# Nanobody substitutions against a cupin type-2 domain-containing protein

The target is a cupin type-2 domain-containing protein: MQQLPTFPTISPDDGVERTVLSEAPELMVVSFRFKTGAEGKLHSHPHVQSTYVASGSFRFYRDGEAYDLQKGDSLVVPGHIEHGCLCLEEGELIDCFTPRRDDFL

The starting nanobody, numbered sequentially along its chain, is: EVQLVESGGGLVQPGRSLTLSCAASGFTIDGIGMGWYRQAPGKQRELVAAIFGSSNNYADSVKGRFTISRDNAKNSIYLQMNSLRPEDTALYYCAAKLYSDKQKLEYWGQGTQVTVSS

Computed backbone of the complex, before any changes:
């Protein structure tokens, strides 16, 4: 029986840790852990993204609007839409991408 | 009372520069996403530039020409507009938009006119 694949944890920015959890060409799930005050900088990508707040609280920016999100909240970022976040209380975002983020591999 | 007050608009020749200011009162702008929007006659209002945390975003039509910035001590945001073109002519608004506790909080200034004409 093969073990499930595991992926390294990296720090793409201060106070942020990223770990790919699972992936296939069509779909990827990624954990992002944030310290209070840490930011996911504004950016865009062609991938459609769904973001789920696993813990903590975040102010999430998408296409000119900010959203205060708490545990259990989720939203979709369409492809090419500018987005980012600010961690209000230390926590974790689970991001799902379609297609997968090749740049995270 | 929440207020956003824009200033700095005017009539300028193509190729010139202007700086717009938006002073906020009644709330602290730190940590809130804010932006500049514009509306030309007969057009829909569009986002021109946004600032959120330490990051900025721009509409493609203004990238490289416009710069948004924030001064937390003055509770203000700014839009530096360089290399202005006639198509930049519009009423410019600043806004703060936040969805929290299932409420949409949305604040707009009254706008400042920018006219670019030779």
């Amino acid at each position: 029986m093969q073990q499930l694949p595991t992926f390294p944890t990296i720090s793409p920015d201060d106070g942020v840790e990223r770990t790919v959890l699972s992936e296939a060409p069509e779909l990827m799930v990624v954990s992002f852990r944030f310290k209070t005050g840490a930011e996911g900088k504004l950016h865009s990508h062609p991938h459609v993204q769904s973001t789920y707040v696993a813990s903590g609280s975040f102010r999430f920016y998408r296409d000119g609007e900010a959203y205060d999100l708490q545990k259990g909240d989720s939203l979709v970022v369409p492809g090419h839409i500018e987005h980012g976040c600010l961690c209000l209380e230390e926590g974790e975002l689970i991001d799902c991408f379609t297609p997968r983020r090749d740049d995270f591999l | 009372e929440v207020q956003l007050v824009e200033s700095g608009g005017g009539l300028v020749q193509p190729g010139r520069s202007l700086t717009l200011s938006c002073a906020a009162s009644g709330f602290t702008i730190d940590g809130i996403g804010m932006g500049w929007y514009r509306q030309a006659p007969g057009k829909q209002r569009e986002l021109v530039a946004a600032i959120f945390g330490s990051s900025n975003n721009y509409a493609d039509s203004v990238k490289g020409r416009f710069t948004i910035s924030r001064d937390n001590a003055k509770n203000s945001i700014y839009l530096q507009m360089n290399s202005l073109r006639p198509e930049d002519t519009a009423l410019y608004y600043c806004a703060a938009k936040l969805y929290s506790d299932k409420q949409k909080l949305e604040y707009w200034g009254q706008g400042t006119q920018v006219t670019v004409s030779s």

All structures and binding changes described here are computed predictions, not experimental observations.

## 1. N56R/K104N

Set against the starting design, the N56R/K104N mutant is predicted to bind worse. The binder's N56, in CDR2, only grazes target L42, whereas K104, in CDR3, forms a salt bridge with target E65. Asparagine cannot keep that charge pair, which may explain the loss, although the mutant has no reliable bound model to check. The starting design remains the running best.

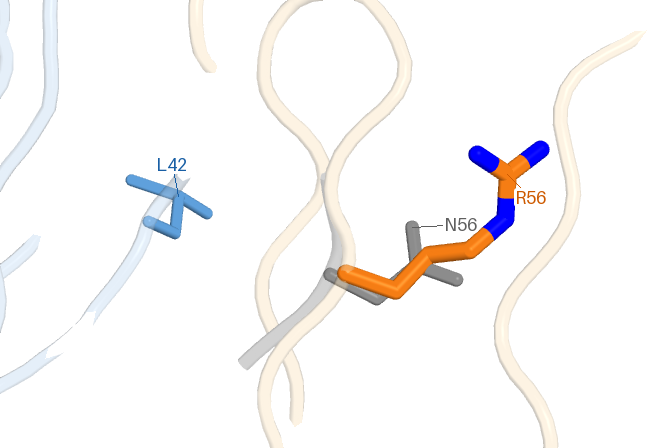
N56R beside target L42, with the old side chain in gray, the new one in orange and the target in blue. Here and below, any dashes link polar atoms that lie close in one sampled model; the text follows the consensus of the predictions, so the two can differ.

## 2. F52Y/S55G

If the binder acquires F52Y/S55G, the complex is expected to be far less stable. In CDR2, F52 lies against target L42, R59, Y61, C85 and L86, while S55 touches L42 and hydrogen-bonds to its backbone. The mutant cannot be placed with confidence. An added hydroxyl may sit poorly in that largely nonpolar patch, and glycine gives up the serine side chain altogether.

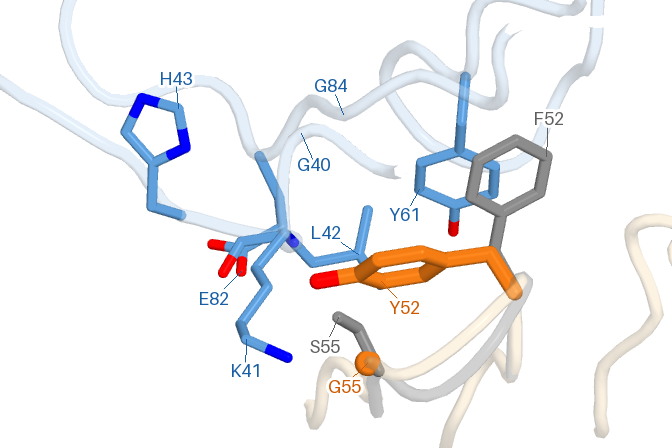
F52Y/S55G laid onto the earlier pose, near target L42, Y61, E82 and G84.

## 3. S55N/L98E

Carrying S55N/L98E, the binder falls far short of the running best in predicted binding. L98, in CDR3, rests against target R59 and A66. Glutamate might look like a partner for the arginine, but no convincing complex emerges. Losing leucine's nonpolar surface could be costly, as could fitting a longer amide where the binder's S55 meets target L42.

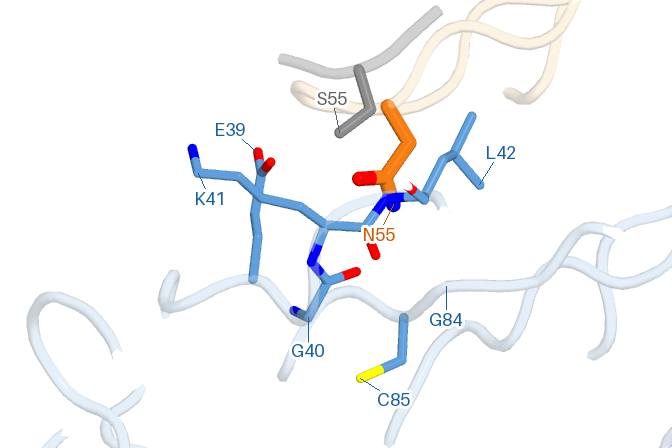
S55N superimposed on the earlier pose, with target E39, K41, L42 and C85.

## 4. S55N/S100G

The S55N/S100G pair sharply lowers computed affinity. Both serines make hydrogen bonds, S55 to the backbone of target L42 and S100, in CDR3, to target D68. The mutant's placement is uncertain, but glycine removes one hydroxyl and may loosen its loop, while asparagine may not reproduce the geometry of the other.

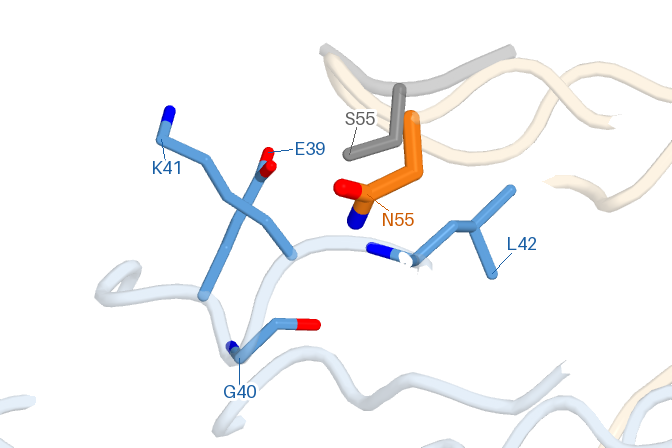
S55N laid onto the earlier pose, alongside target E39, G40, K41 and L42.

## 5. G53N/K104N

With G53N/K104N in place, the binder is expected to bind far worse. G53, in CDR2, only brushes target E39, yet glycine can matter for the turn it permits or the space it leaves. K104N again removes the charge that pairs with target E65. Either could contribute, and there is no dependable structure to consult.

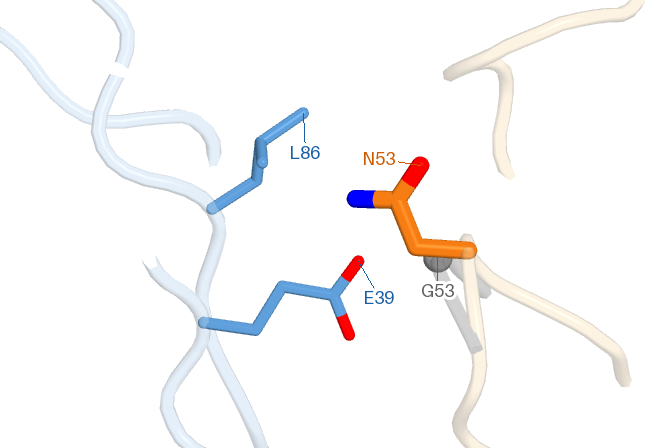
G53N superimposed on the earlier pose, near target E39 and L86.

## 6. Y99L/K104D

Compared with the running best, Y99L/K104D shows far inferior predicted binding. Y99, in CDR3, makes main-chain hydrogen bonds with the backbone of target A66 and D68 and leans on Y67, all in one target strand. The new contacts are unresolved. Leucine could in principle keep the backbone bonds but lacks the ring, and aspartate at binder position 104 would probably repel target E65.

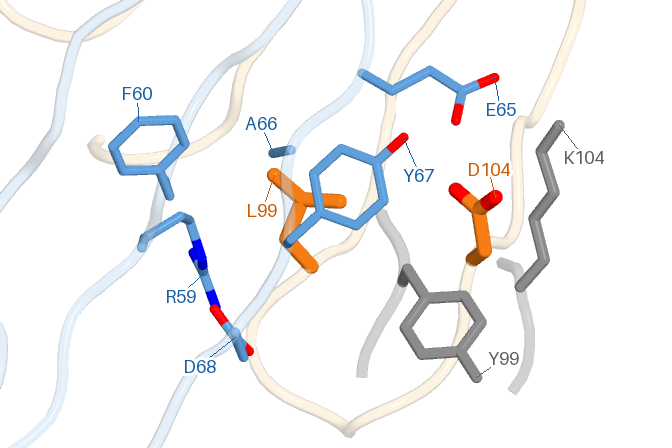
Y99L/K104D laid onto the earlier pose, along target E65, A66, Y67 and D68.

## 7. F52M/S54I

Given F52M/S54I, the modelled complex becomes far less stable. S54, in CDR2, hydrogen-bonds to target E39 through both backbone and side chain, and isoleucine offers that carboxylate only hydrocarbon in place of a hydroxyl. Flexible methionine may also be a poor stand-in for the flat F52 ring against target Y61. No clear binding mode is predicted.

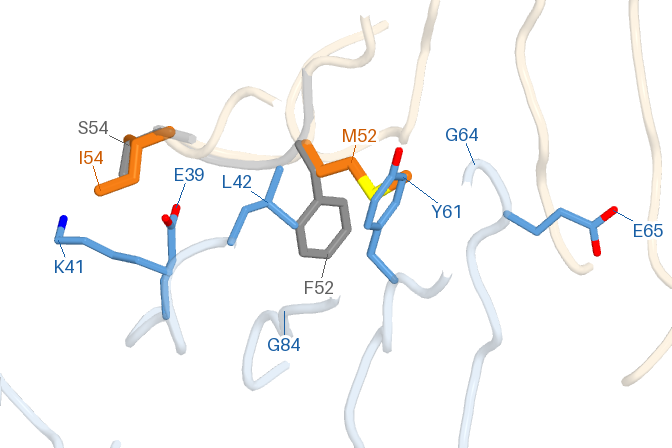
F52M/S54I superimposed on the earlier pose, with target E39, K41, L42 and Y61.

## 8. G31Y/F52I

The binder carrying G31Y/F52I underperforms the running best in predicted binding. G31, in CDR1, reaches target R59 through a backbone hydrogen bond, which tyrosine need not break. Trading the F52 ring for a branched side chain beside target Y61 and L86 seems the likelier cause, though the mutant's own contacts cannot be assigned.

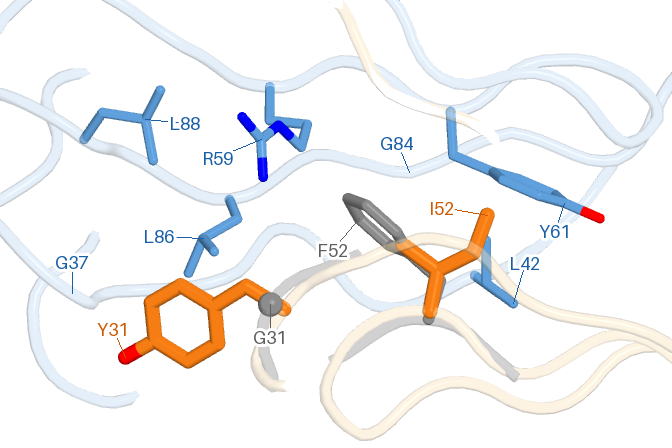
G31Y/F52I laid onto the earlier pose, among target L42, R59, Y61 and L86.

## 9. G31L/A50I

The G31L/A50I pair leaves computed affinity about unchanged. The binder's L31 keeps the backbone hydrogen bond to target R59, and I50, in CDR2, touches target Y61 as alanine does. Both positions appear to accept these larger side chains without finding new partners. Neither substitution is carried forward.

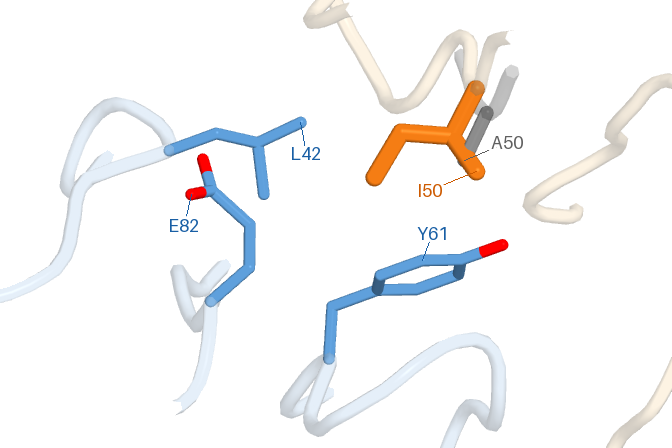
A50I with target L42, Y61 and E82.

## 10. A50L/S54K

With A50L/S54K in place, binding is predicted to be far worse. Lysine might seem suited to target E39, but it removes the S54 hydroxyl and could bring a positive charge close to target K41. Leucine at binder position 50 branches differently from the tolerated isoleucine and might crowd target Y61. Without a trustworthy bound model, both remain conjecture.

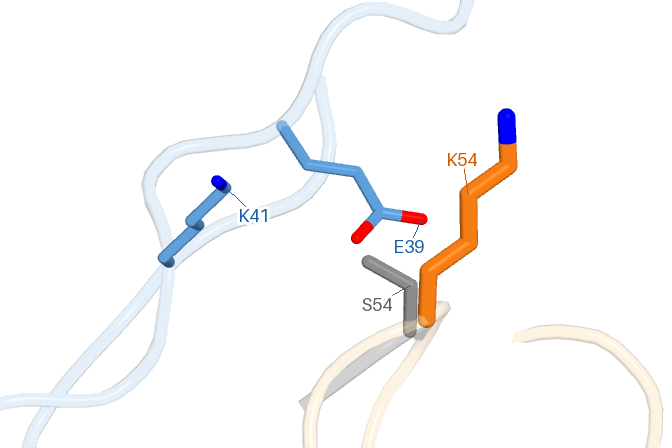
S54K beside target E39 and K41.

## 11. G33L/Y99F

Set against the running best, G33L/Y99F has superior predicted binding. G33, in CDR1, makes no steady contact, whereas L33 nestles against target Y61, E65 and A66. The binder's F99 preserves tyrosine's backbone bonds to target A66 and D68 and its contact with Y67. The added leucine packing is a plausible source of the gain, though it is not tested alone. The improvement comes even as the binder's K97 loses its contact with target E65 and its backbone bond to A66. This mutant becomes the running best.

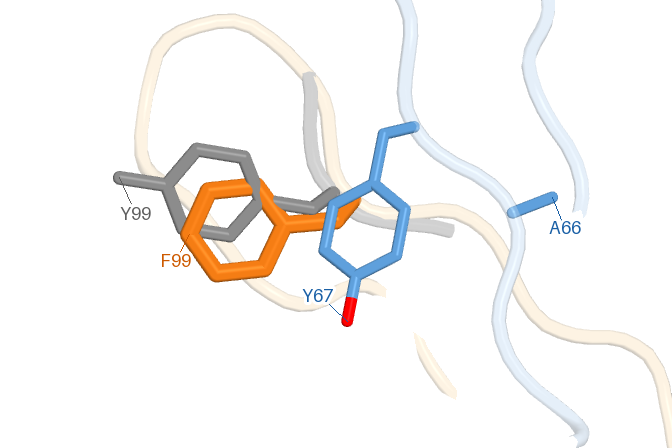
Y99F against target A66 and Y67.

## 12. S100K/K102G

Once the binder also acquires S100K/K102G, the complex is expected to be far more stable. In the running best, S100 merely touches target D68; K100 keeps that contact and adds a salt bridge, a natural match for an acidic residue. Position 102, also in CDR3, has no steady contact before or after, although glycine could help the loop adjust, so the credit cannot be divided. Both substitutions join G33L/Y99F in the new running best.

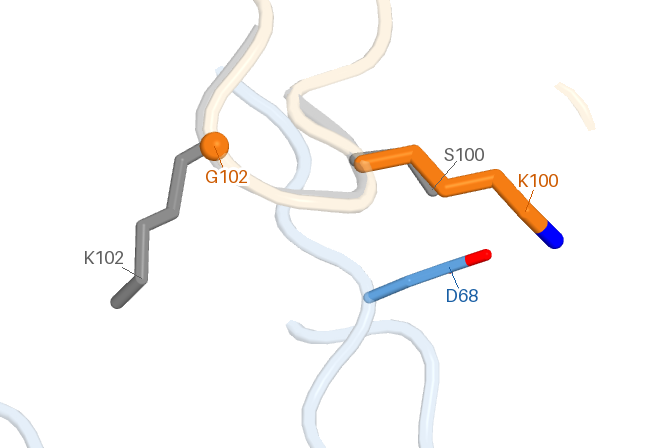
S100K/K102G with target D68.

## 13. L98D/F99Y

Carrying L98D/F99Y, the binder trails the running best by a wide margin in predicted binding. L98 originally spans target R59, A66, Y67 and D68, while D98 retains only R59, now with a salt bridge. The binder also sits differently: Y99 leaves the A66–D68 strand for target R59, Y61, G84 and C85, hydrogen-bonding to the C85 backbone. The new interactions apparently fail to repay the lost strand pairing and leucine packing.

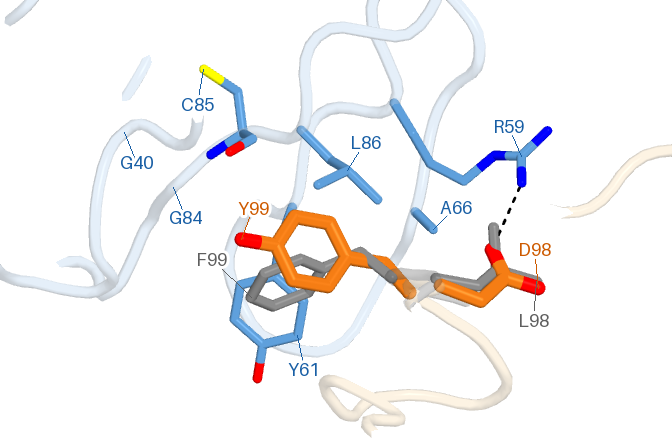
L98D/F99Y with the old binder laid onto the new pose, near target R59, Y61, A66 and C85.

## 14. F52L/K104R

The F52L/K104R pair greatly lowers computed affinity. In the running best, F52 lies against target R59, Y61, C85 and L86, and K104 pairs with target E65. Arginine keeps the charge, so suspicion falls mainly on the missing ring. Still, the mutant has no well-defined placement, and arginine's different shape could also matter.

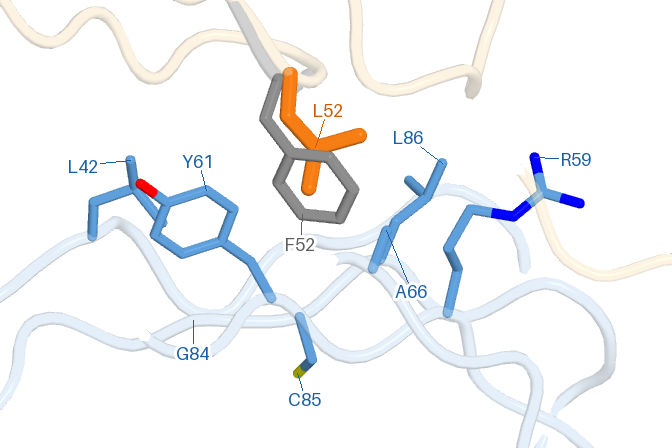
F52L superimposed on the earlier pose, among target R59, Y61, C85 and L86.

## 15. I29F/F52V

With I29F/F52V in place, the binder is expected to hold the target far more weakly. Valine is probably too short to cover the target surface that F52 spans, from Y61 to L86. I29, in CDR1, has no lasting target contact, but a ring there might reshape its loop. The modelled complex is too uncertain to tell.

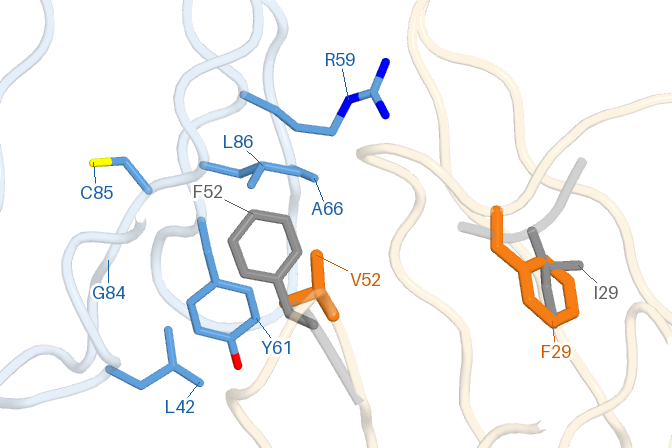
I29F/F52V laid onto the earlier pose, with target R59, Y61, C85 and L86.

## 16. L33V/G53I

Beside the running best, L33V/G53I is far inferior in predicted binding. The shorter valine may not reach target Y61, E65 and A66 as the binder's L33 does. Isoleucine at binder position 53 puts a branched side chain near target E39, where glycine leaves space and backbone freedom. No reliable arrangement emerges to test either idea.

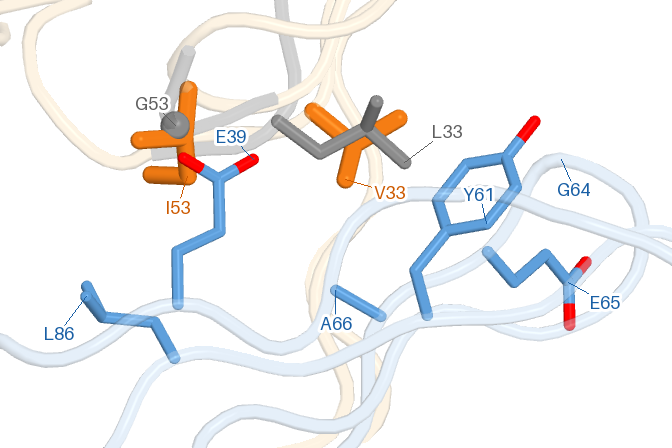
L33V/G53I with target E39, Y61, E65 and A66.

## 17. S54A/F99Y

If the binder takes on S54A/F99Y, the complex is predicted to be about as stable as before. A54 loses serine's side-chain hydrogen bonds to target E39 and K41 but keeps the backbone bond to E39. Y99 preserves the strand pairing and the contact with target Y67, and also touches E65. Meanwhile, the binder's E106 no longer sits close to the like-charged target E65.

Unless opposing effects cancel, neither hydroxyl matters much. That points toward L33 for the gain in mutant 11 and D98 for the loss in mutant 13. The running best is unchanged.

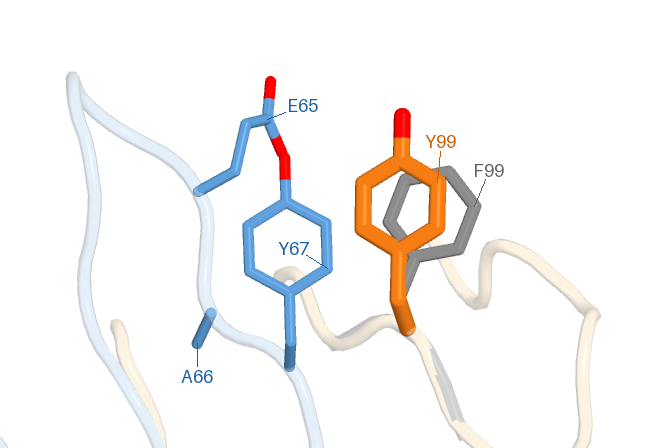
F99Y alongside target E65, A66 and Y67.

## 18. F52I/G53R

The binder carrying F52I/G53R falls far below the running best in predicted binding. Isoleucine removes the ring that meets target R59, Y61, C85 and L86. Arginine at binder position 53 could conceivably reach target E39, but no credible complex supports that pairing, and its bulk may instead distort CDR2. Neither substitution is kept.

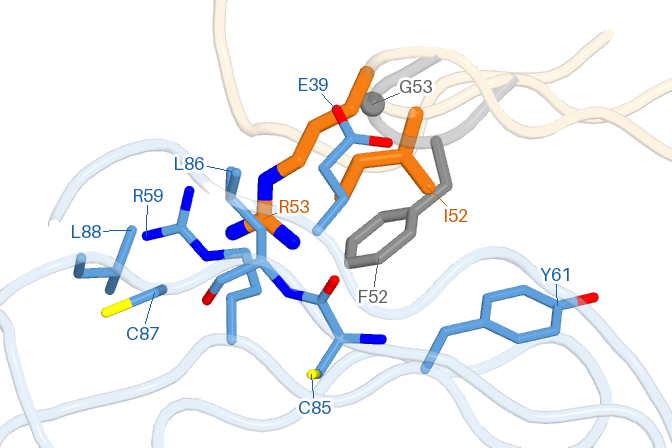
F52I/G53R superimposed on the earlier pose, near target E39, R59, Y61 and L86.

## What this target wants from a binder

The best design overall is mutant 12, carrying G33L/Y99F/S100K/K102G. Its interface is confidently modelled, and it is predicted to bind far better than the start.

Its sequence is: EVQLVESGGGLVQPGRSLTLSCAASGFTIDGILMGWYRQAPGKQRELVAAIFGSSNNYADSVKGRFTISRDNAKNSIYLQMNSLRPEDTALYYCAAKLFKDGQKLEYWGQGTQVTVSS

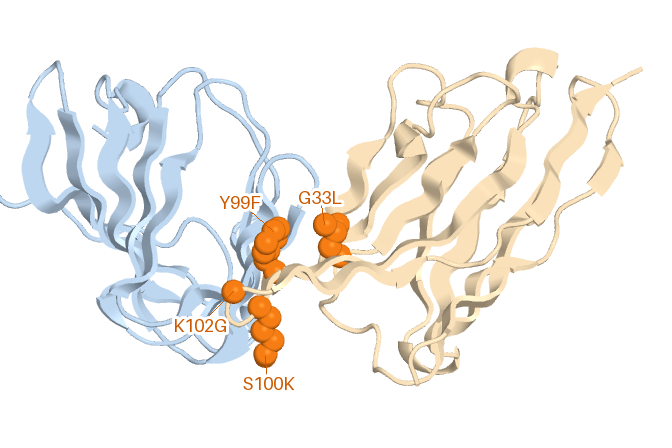
The whole final complex, with the target in pale blue, the binder in pale orange and the side chains that differ from the start as orange spheres.

The predictions favor a CDR3 that pairs with the target's E65–D68 strand. Binder position 99 supplies the backbone bonds, with either phenylalanine or tyrosine against target Y67, and L98 adds nonpolar packing. Positive side chains suit the strand's acidic residues: the binder's K100 pairs with target D68, and its K97 and K104 with target E65.

Around target Y61, they favor leucine at binder position 33 and phenylalanine at 52. The rest of CDR2 is best kept compact, with G53, serine or alanine at 54 for the backbone bond to target E39, S55 against target L42, and N57 hydrogen-bonding to target Y61 and E82. Binder positions 31 and 50 tolerate leucine and isoleucine, respectively, without evident benefit.

The predictions discourage acidic residues at binder positions 98 and 104, bulky ones at 54, and the replacements tried for F52, G53, S55 and K104. Every mutant with such a change fares worse, though each carries two substitutions, so the recurring patterns are firmer evidence than any single result.